Antibody Fv variants against a YlxR domain-containing protein

The surface covered by this antibody Fv, on a YlxR domain-containing protein from Actinomycetota, was largely helical and rich in arginine and lysine, with a small hydrophobic patch and a few acidic residues. All structures were predicted by computer, and all outcomes were calculated from their interfaces rather than measured.

Target sequence: MNPVRTCIGCRSRSQKNVLLRIVSVDSQVVVDVNAVLPGRGAWIHPTRACFDSAVKRRAFGRAFRVSSSLDTQPLENRLNG

Starting Fv: VH: QVQLVQSGAEVKKPGSSVKVSCKASGYTTSEVIFHWVRQAPGQGLEWMGEIFLEDGQTDYNQRFKGRVTITADESTSTAYMELSSLRSEDTAVYYCARVVYDDDVREEIWGQGTLVTVSS VL: DIVMTQTPLSLSVTPGQPASISCRSSQSLKQGSRFTFLHWYLQKPGQSPQLLIYEVSNRASGVPDRFSGSGSGTDFTLKISRVEAEDVGVYYCMQDYQSPFTFGQGTKLEIK

Numbering runs sequentially along each chain, and residues without a heavy-chain or light-chain label belong to the target. Each candidate was built on and compared with the current lead, initially the starting Fv.

1. Heavy-chain E31D shortened a glutamate salt-bridged to R57, while heavy-chain F52Y added a hydroxyl to a ring resting on R62. The pair was predicted to diminish binding. The candidate could not be placed reliably on the target, so contacts offered no explanation.

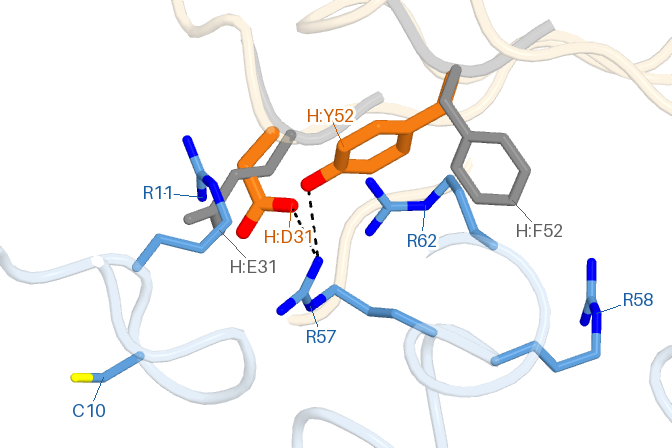
Heavy-chain E31D and F52Y near R11, R57 and R62, with old side chains gray, new ones orange and target residues blue. These views use one predicted model apiece and draw its polar contacts as dashes; the text goes by what most predictions agree on, which may be fewer bonds.

2. Heavy-chain Y101Q replaced a ring lying against K56, and light-chain S33N enlarged a serine hydrogen-bonded to E76. This candidate was a poorer predicted binder. Its position was uncertain, and neither swap could be singled out.

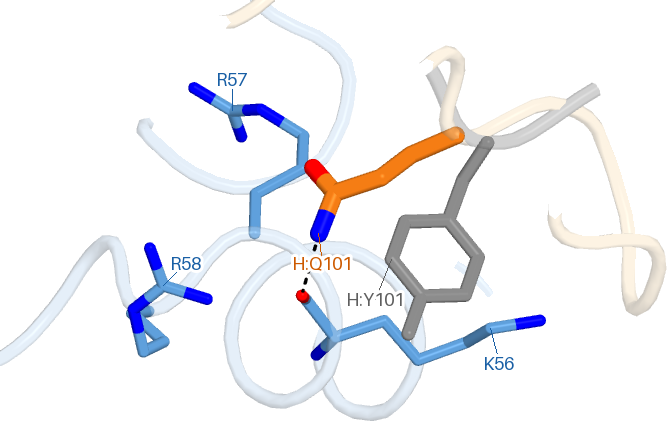
Heavy-chain Y101Q near K56, R57 and R58.

3. Light-chain R34G removed an arginine that paired with D52 and lay against the like-charged R48; light-chain F35Y altered a ring covering D52, V55 and K56. Together they were predicted to destabilize the complex. No dependable arrangement emerged, though glycine could not have kept the salt bridge and may have loosened the loop.

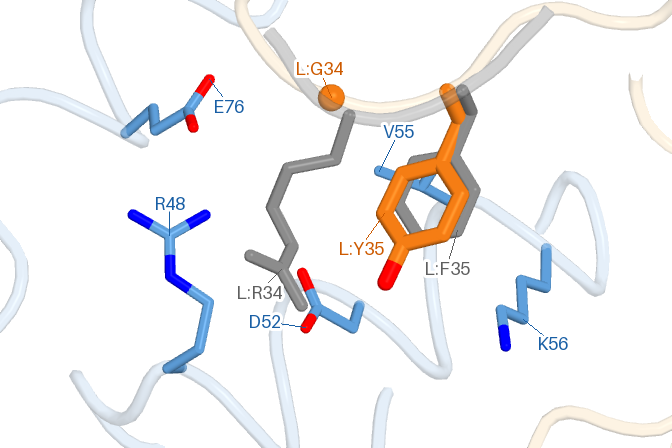
Light-chain R34G and F35Y near R48, D52, V55 and K56.

4. Heavy-chain F52N took away the ring on R62, and light-chain S33R replaced the hydroxyl bonded to E76. Predicted binding diminished sharply. The modelled geometry was too doubtful to show why.

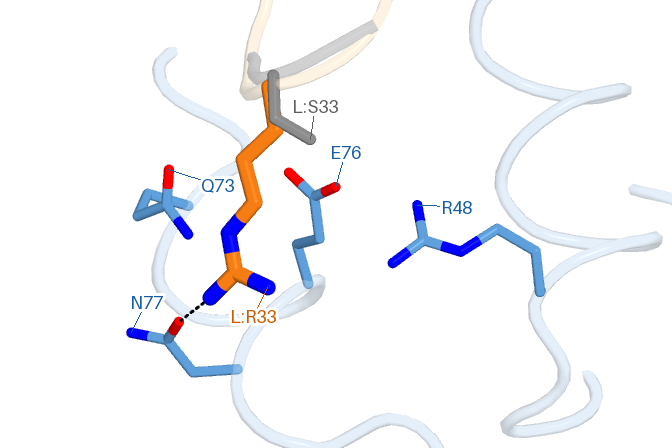
Light-chain S33R near R48 and E76.

5. Heavy-chain I33Y replaced an isoleucine that grazed R58, and heavy-chain D102S changed a residue with no lasting target contact. The candidate was a far better predicted binder and became the current lead. The tyrosine lay against R58 and R62 and hydrogen-bonded to R62, while the serine found no steady partner. Aromatic rings suit arginine's flat, charged end, which may have outweighed two lost salt bridges, heavy-chain D55 to R62 and light-chain D96 to R58, although neither swap was tested alone.

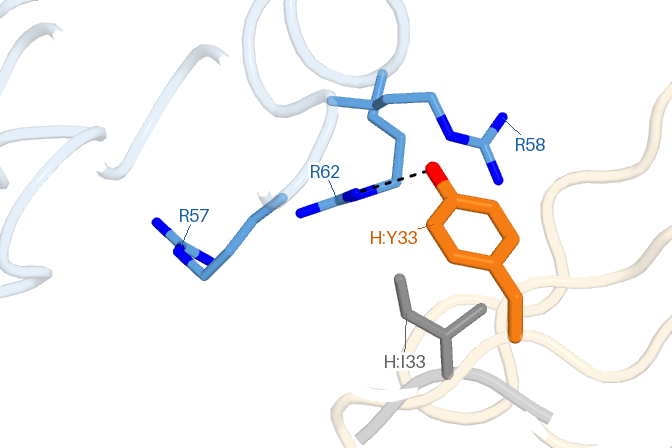
Heavy-chain I33Y near R57, R58 and R62.

6. Heavy-chain Y33E exchanged that tyrosine on R58 and R62 for an acid, and light-chain F101A removed another ring touching R58. The swaps were predicted to be severely damaging. No trustworthy placement resulted, but an opposite charge apparently could not make up for two rings.

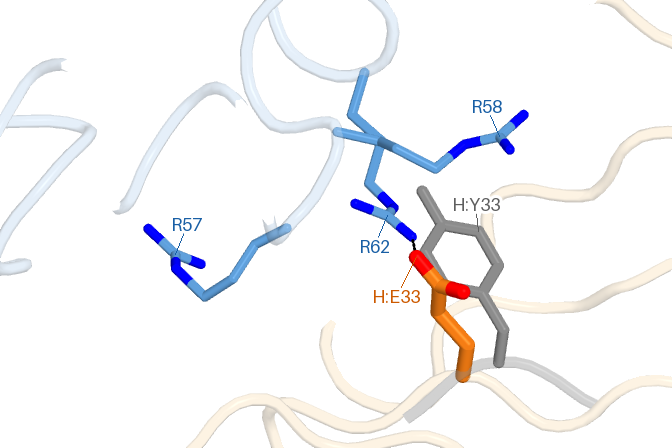
Heavy-chain Y33E near R57, R58 and R62.

7. Light-chain S33R and R34D replaced the serine bonded to E76 and the arginine paired with D52. The complex was predicted to be greatly destabilized. The new arginine sat near R48 and the aspartate near D52, suggesting charge repulsion at both sites.

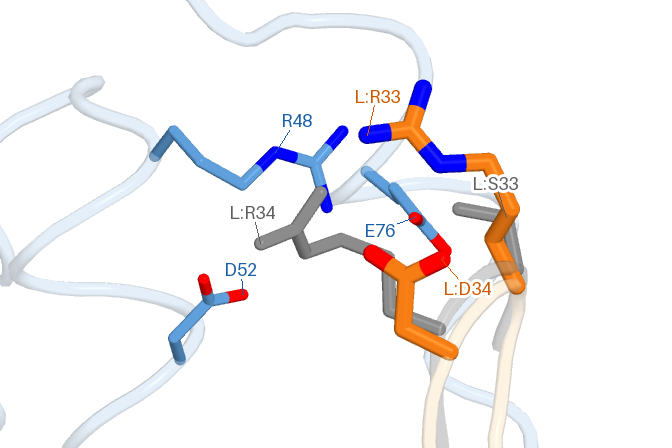
Light-chain S33R and R34D near R48, D52 and E76.

8. Heavy-chain E50D shortened an acid bridging to R58, alongside light-chain F35Y over D52, V55 and K56. A much poorer predicted binder resulted. The tyrosine kept its packing and hydrogen-bonded to D52, but the aspartate seemed too short to reach R58, and light-chain E55 lost its salt bridge to K56.

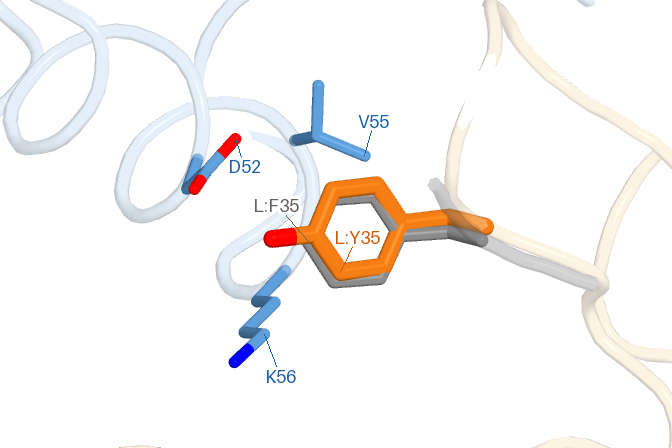
Light-chain F35Y near D52, V55 and K56.

9. Heavy-chain E54D trimmed the glutamate paired with R11, and light-chain Y97T removed a ring resting on S69. These swaps were predicted to be damaging. The aspartate lost the salt bridge and the threonine only brushed S69, so reduced reach was a plausible cause.

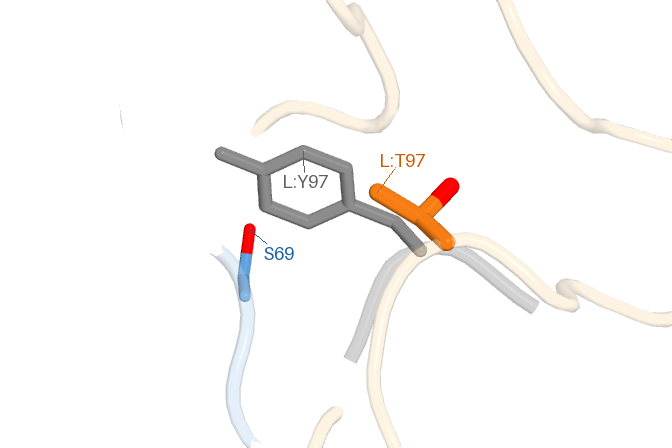
Light-chain Y97T beside S69.

10. Heavy-chain D104Q neutralized a residue that lay against K56 and shared a backbone hydrogen bond with it; light-chain F35Y modified the ring on D52, V55 and K56. The combination was predicted to diminish binding greatly. The tyrosine packed as before, while the glutamine kept only the backbone bond. Less negative charge near K56, and hydrogen bonds lost elsewhere to R62 and T72, may have contributed.

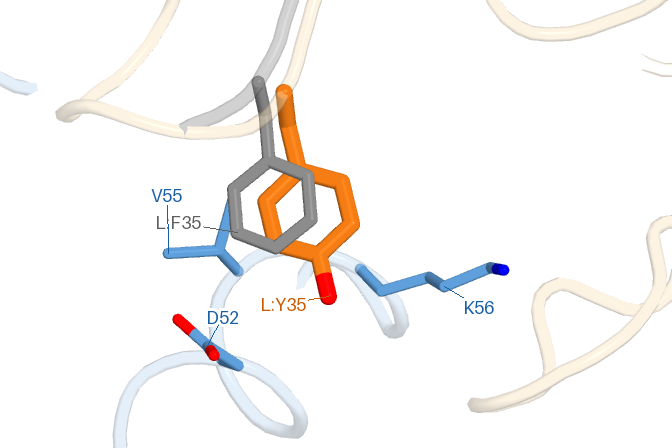
Light-chain F35Y beside D52, V55 and K56.

11. Heavy-chain F52Y and light-chain F35L changed the phenylalanines on R62 and on D52, V55 and K56, respectively. The candidate was a poorer predicted binder. Both new residues kept those partners, and the tyrosine added a hydrogen bond to R62, so the contacts left the decline unexplained.

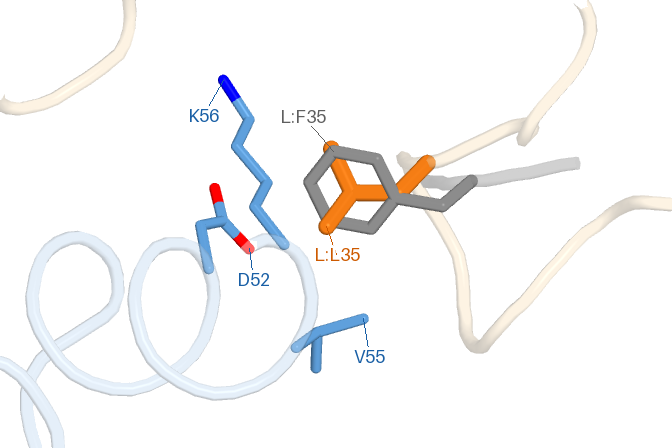
Light-chain F35L near D52, V55 and K56.

12. Heavy-chain Q57D replaced a glutamine that touched R62 and R65 and bonded to the R62 backbone; heavy-chain Y101E replaced the ring on K56. They were predicted to destabilize the complex severely. The geometry was unresolved, but added acids seemed a poor substitute for specific contacts, even on this basic surface.

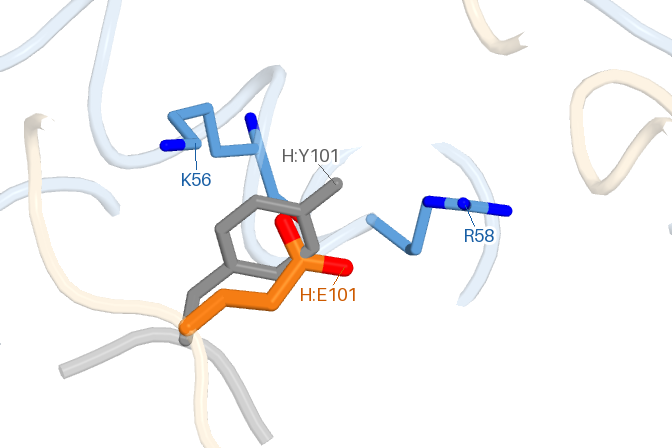
Heavy-chain Y101E near K56 and R58.

13. Heavy-chain R106T replaced an arginine without a steady target partner, and light-chain Y97K replaced the ring on S69. Predicted to be advantageous, both swaps entered the current lead. The threonine hydrogen-bonded to K56, whereas the lysine only skimmed S69. R58 gained packing from heavy-chain Y101 and light-chain F37 but lost that of heavy-chain Y33 and its salt bridge to heavy-chain E50. A small, neutral hydroxyl-bearing residue probably suited K56 better than another positive charge.

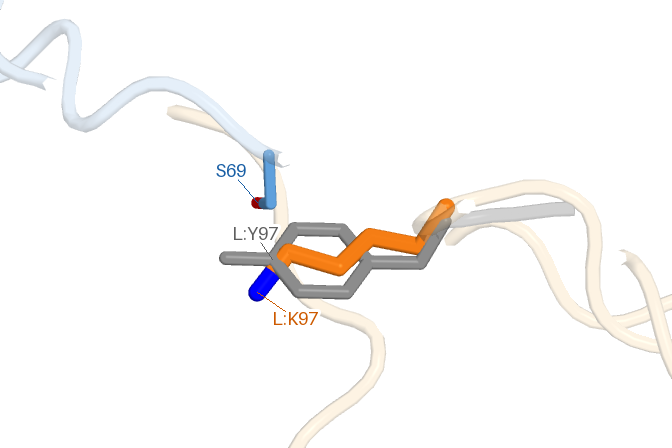
Light-chain Y97K beside S69.

14. Heavy-chain V105S changed a valine in faint contact with K56, and light-chain G32S changed a glycine that grazed T72 and E76. This candidate was predicted to boost binding and became the current lead. The heavy-chain serine made a backbone hydrogen bond to K56, and the light-chain serine rested on F51. Heavy-chain D103 also gained a salt bridge to R57, suggesting that the loops had settled more closely.

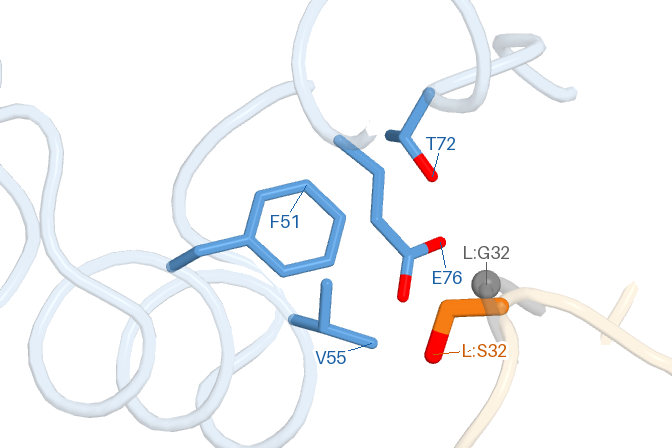
Light-chain G32S near F51, V55, T72 and E76.

15. Heavy-chain E31L removed an acid that by then bridged both R11 and R57, and light-chain S99T enlarged a serine scarcely touching S67. The predicted damage was large. The leucine merely brushed R11 and the threonine remained marginal, making the lost salt bridges the likely cause.

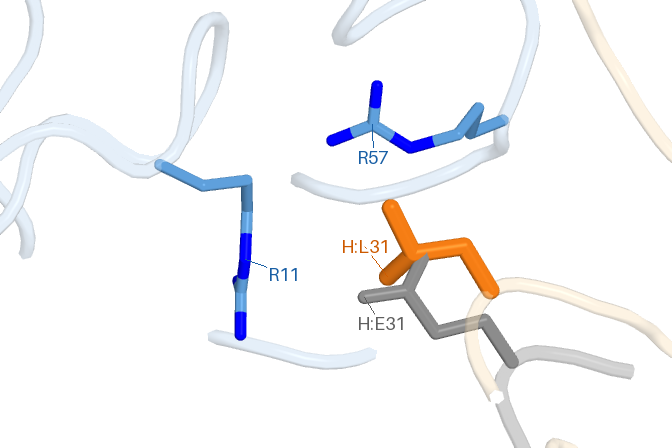
Heavy-chain E31L near R11 and R57.

16. Light-chain F37Y modified a ring on V55 and R58, while light-chain E55D shortened an acid paired with K56. The swaps were predicted to be tolerated, with little change, and were not carried forward. The tyrosine added a hydrogen bond to the V55 backbone, perhaps offsetting the salt bridge that the aspartate lost.

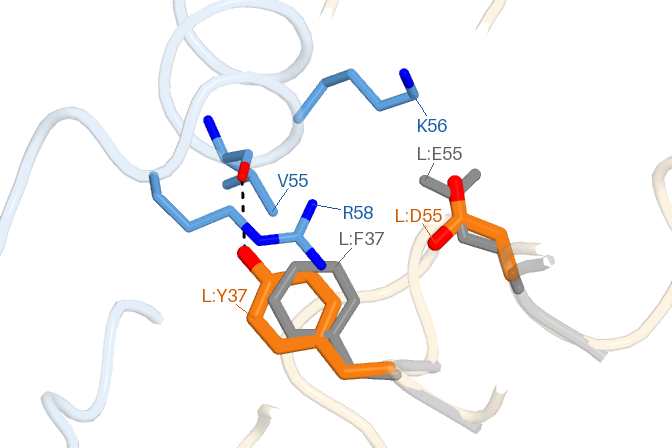
Light-chain F37Y and E55D near V55, K56 and R58.

17. Heavy-chain F52Q and Q57D replaced the ring on R62 and the glutamine bonded to that arginine's backbone. This was a far poorer predicted binder. The new glutamine still touched R62 and the aspartate paired with R65, but the backbone bond vanished, as did the hydrogen bond from heavy-chain Y33. R62 appeared to favor aromatic packing and well-placed hydrogen bonds over extra charge nearby.

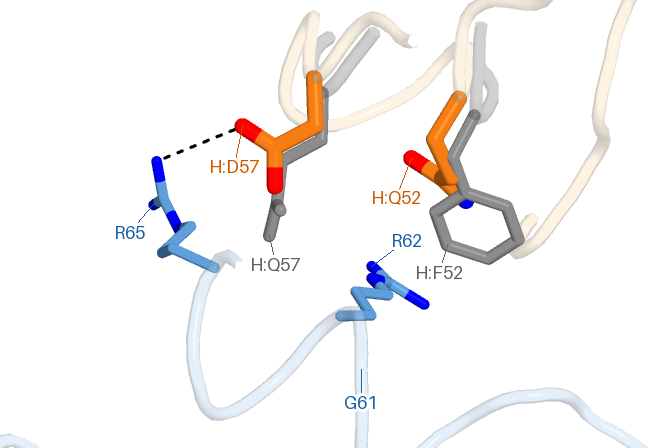
Heavy-chain F52Q and Q57D near G61, R62 and R65.

18. Heavy-chain T106I removed the hydroxyl bonded to K56, and light-chain S33T added a methyl to the serine bonded to R48 and E76. The pair was predicted to destabilize the complex. The isoleucine hardly met K56, and the new threonine held E76 but not R48, so two missing hydrogen bonds were the probable cost.

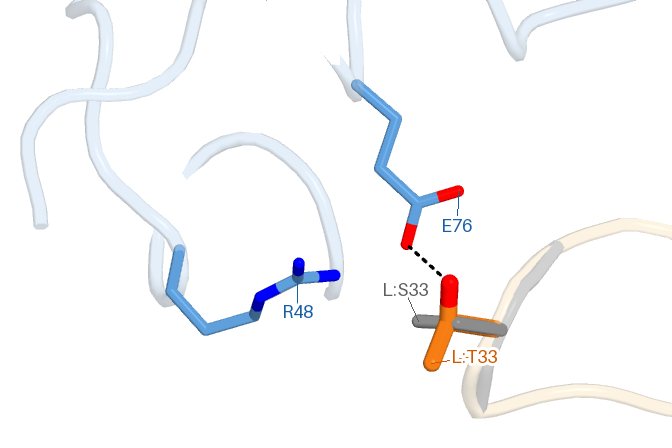
Light-chain S33T near R48 and E76.

Candidate 14 was the best overall, and a far better predicted binder than the starting Fv. It carried heavy-chain I33Y, D102S, V105S and R106T with light-chain G32S and Y97K.

Final Fv: VH: QVQLVQSGAEVKKPGSSVKVSCKASGYTTSEVYFHWVRQAPGQGLEWMGEIFLEDGQTDYNQRFKGRVTITADESTSTAYMELSSLRSEDTAVYYCARVVYSDDSTEEIWGQGTLVTVSS VL: DIVMTQTPLSLSVTPGQPASISCRSSQSLKQSSRFTFLHWYLQKPGQSPQLLIYEVSNRASGVPDRFSGSGSGTDFTLKISRVEAEDVGVYYCMQDKQSPFTFGQGTKLEIK

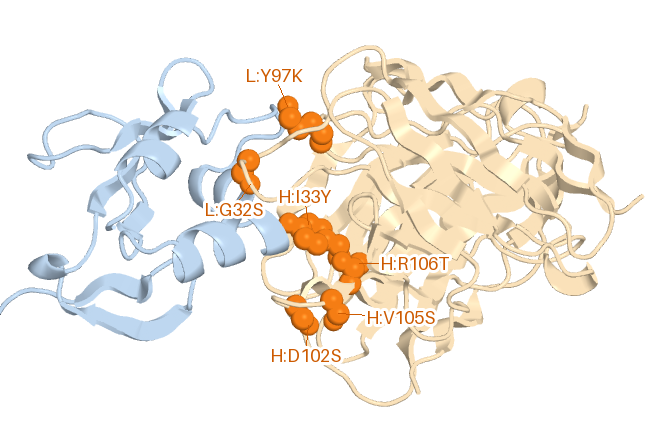
The final complex, with the target pale blue, the binder pale orange and side chains that differ from the start as orange spheres.

Although paired swaps left individual roles inferred, the predictions favored aromatic rings against the target's basic side chains: heavy-chain Y33, F52 and Y101 over K56, R57, R58 and R62, with light-chain F35 and an aromatic at light-chain position 37 around V55. They favored glutamate's reach at heavy-chain positions 31 and 54, facing R11 and R57, and glutamine at heavy-chain position 57 for the R62 backbone. Small polar residues suited heavy-chain positions 105 and 106 beside K56 and light-chain positions 32 and 33 near F51 and E76, while light-chain R34 complemented D52. The predictions generally disfavored shortening salt-bridging acids, trading central rings for acids or amides, enlarging light-chain S33, and introducing like charges beside R48 and D52.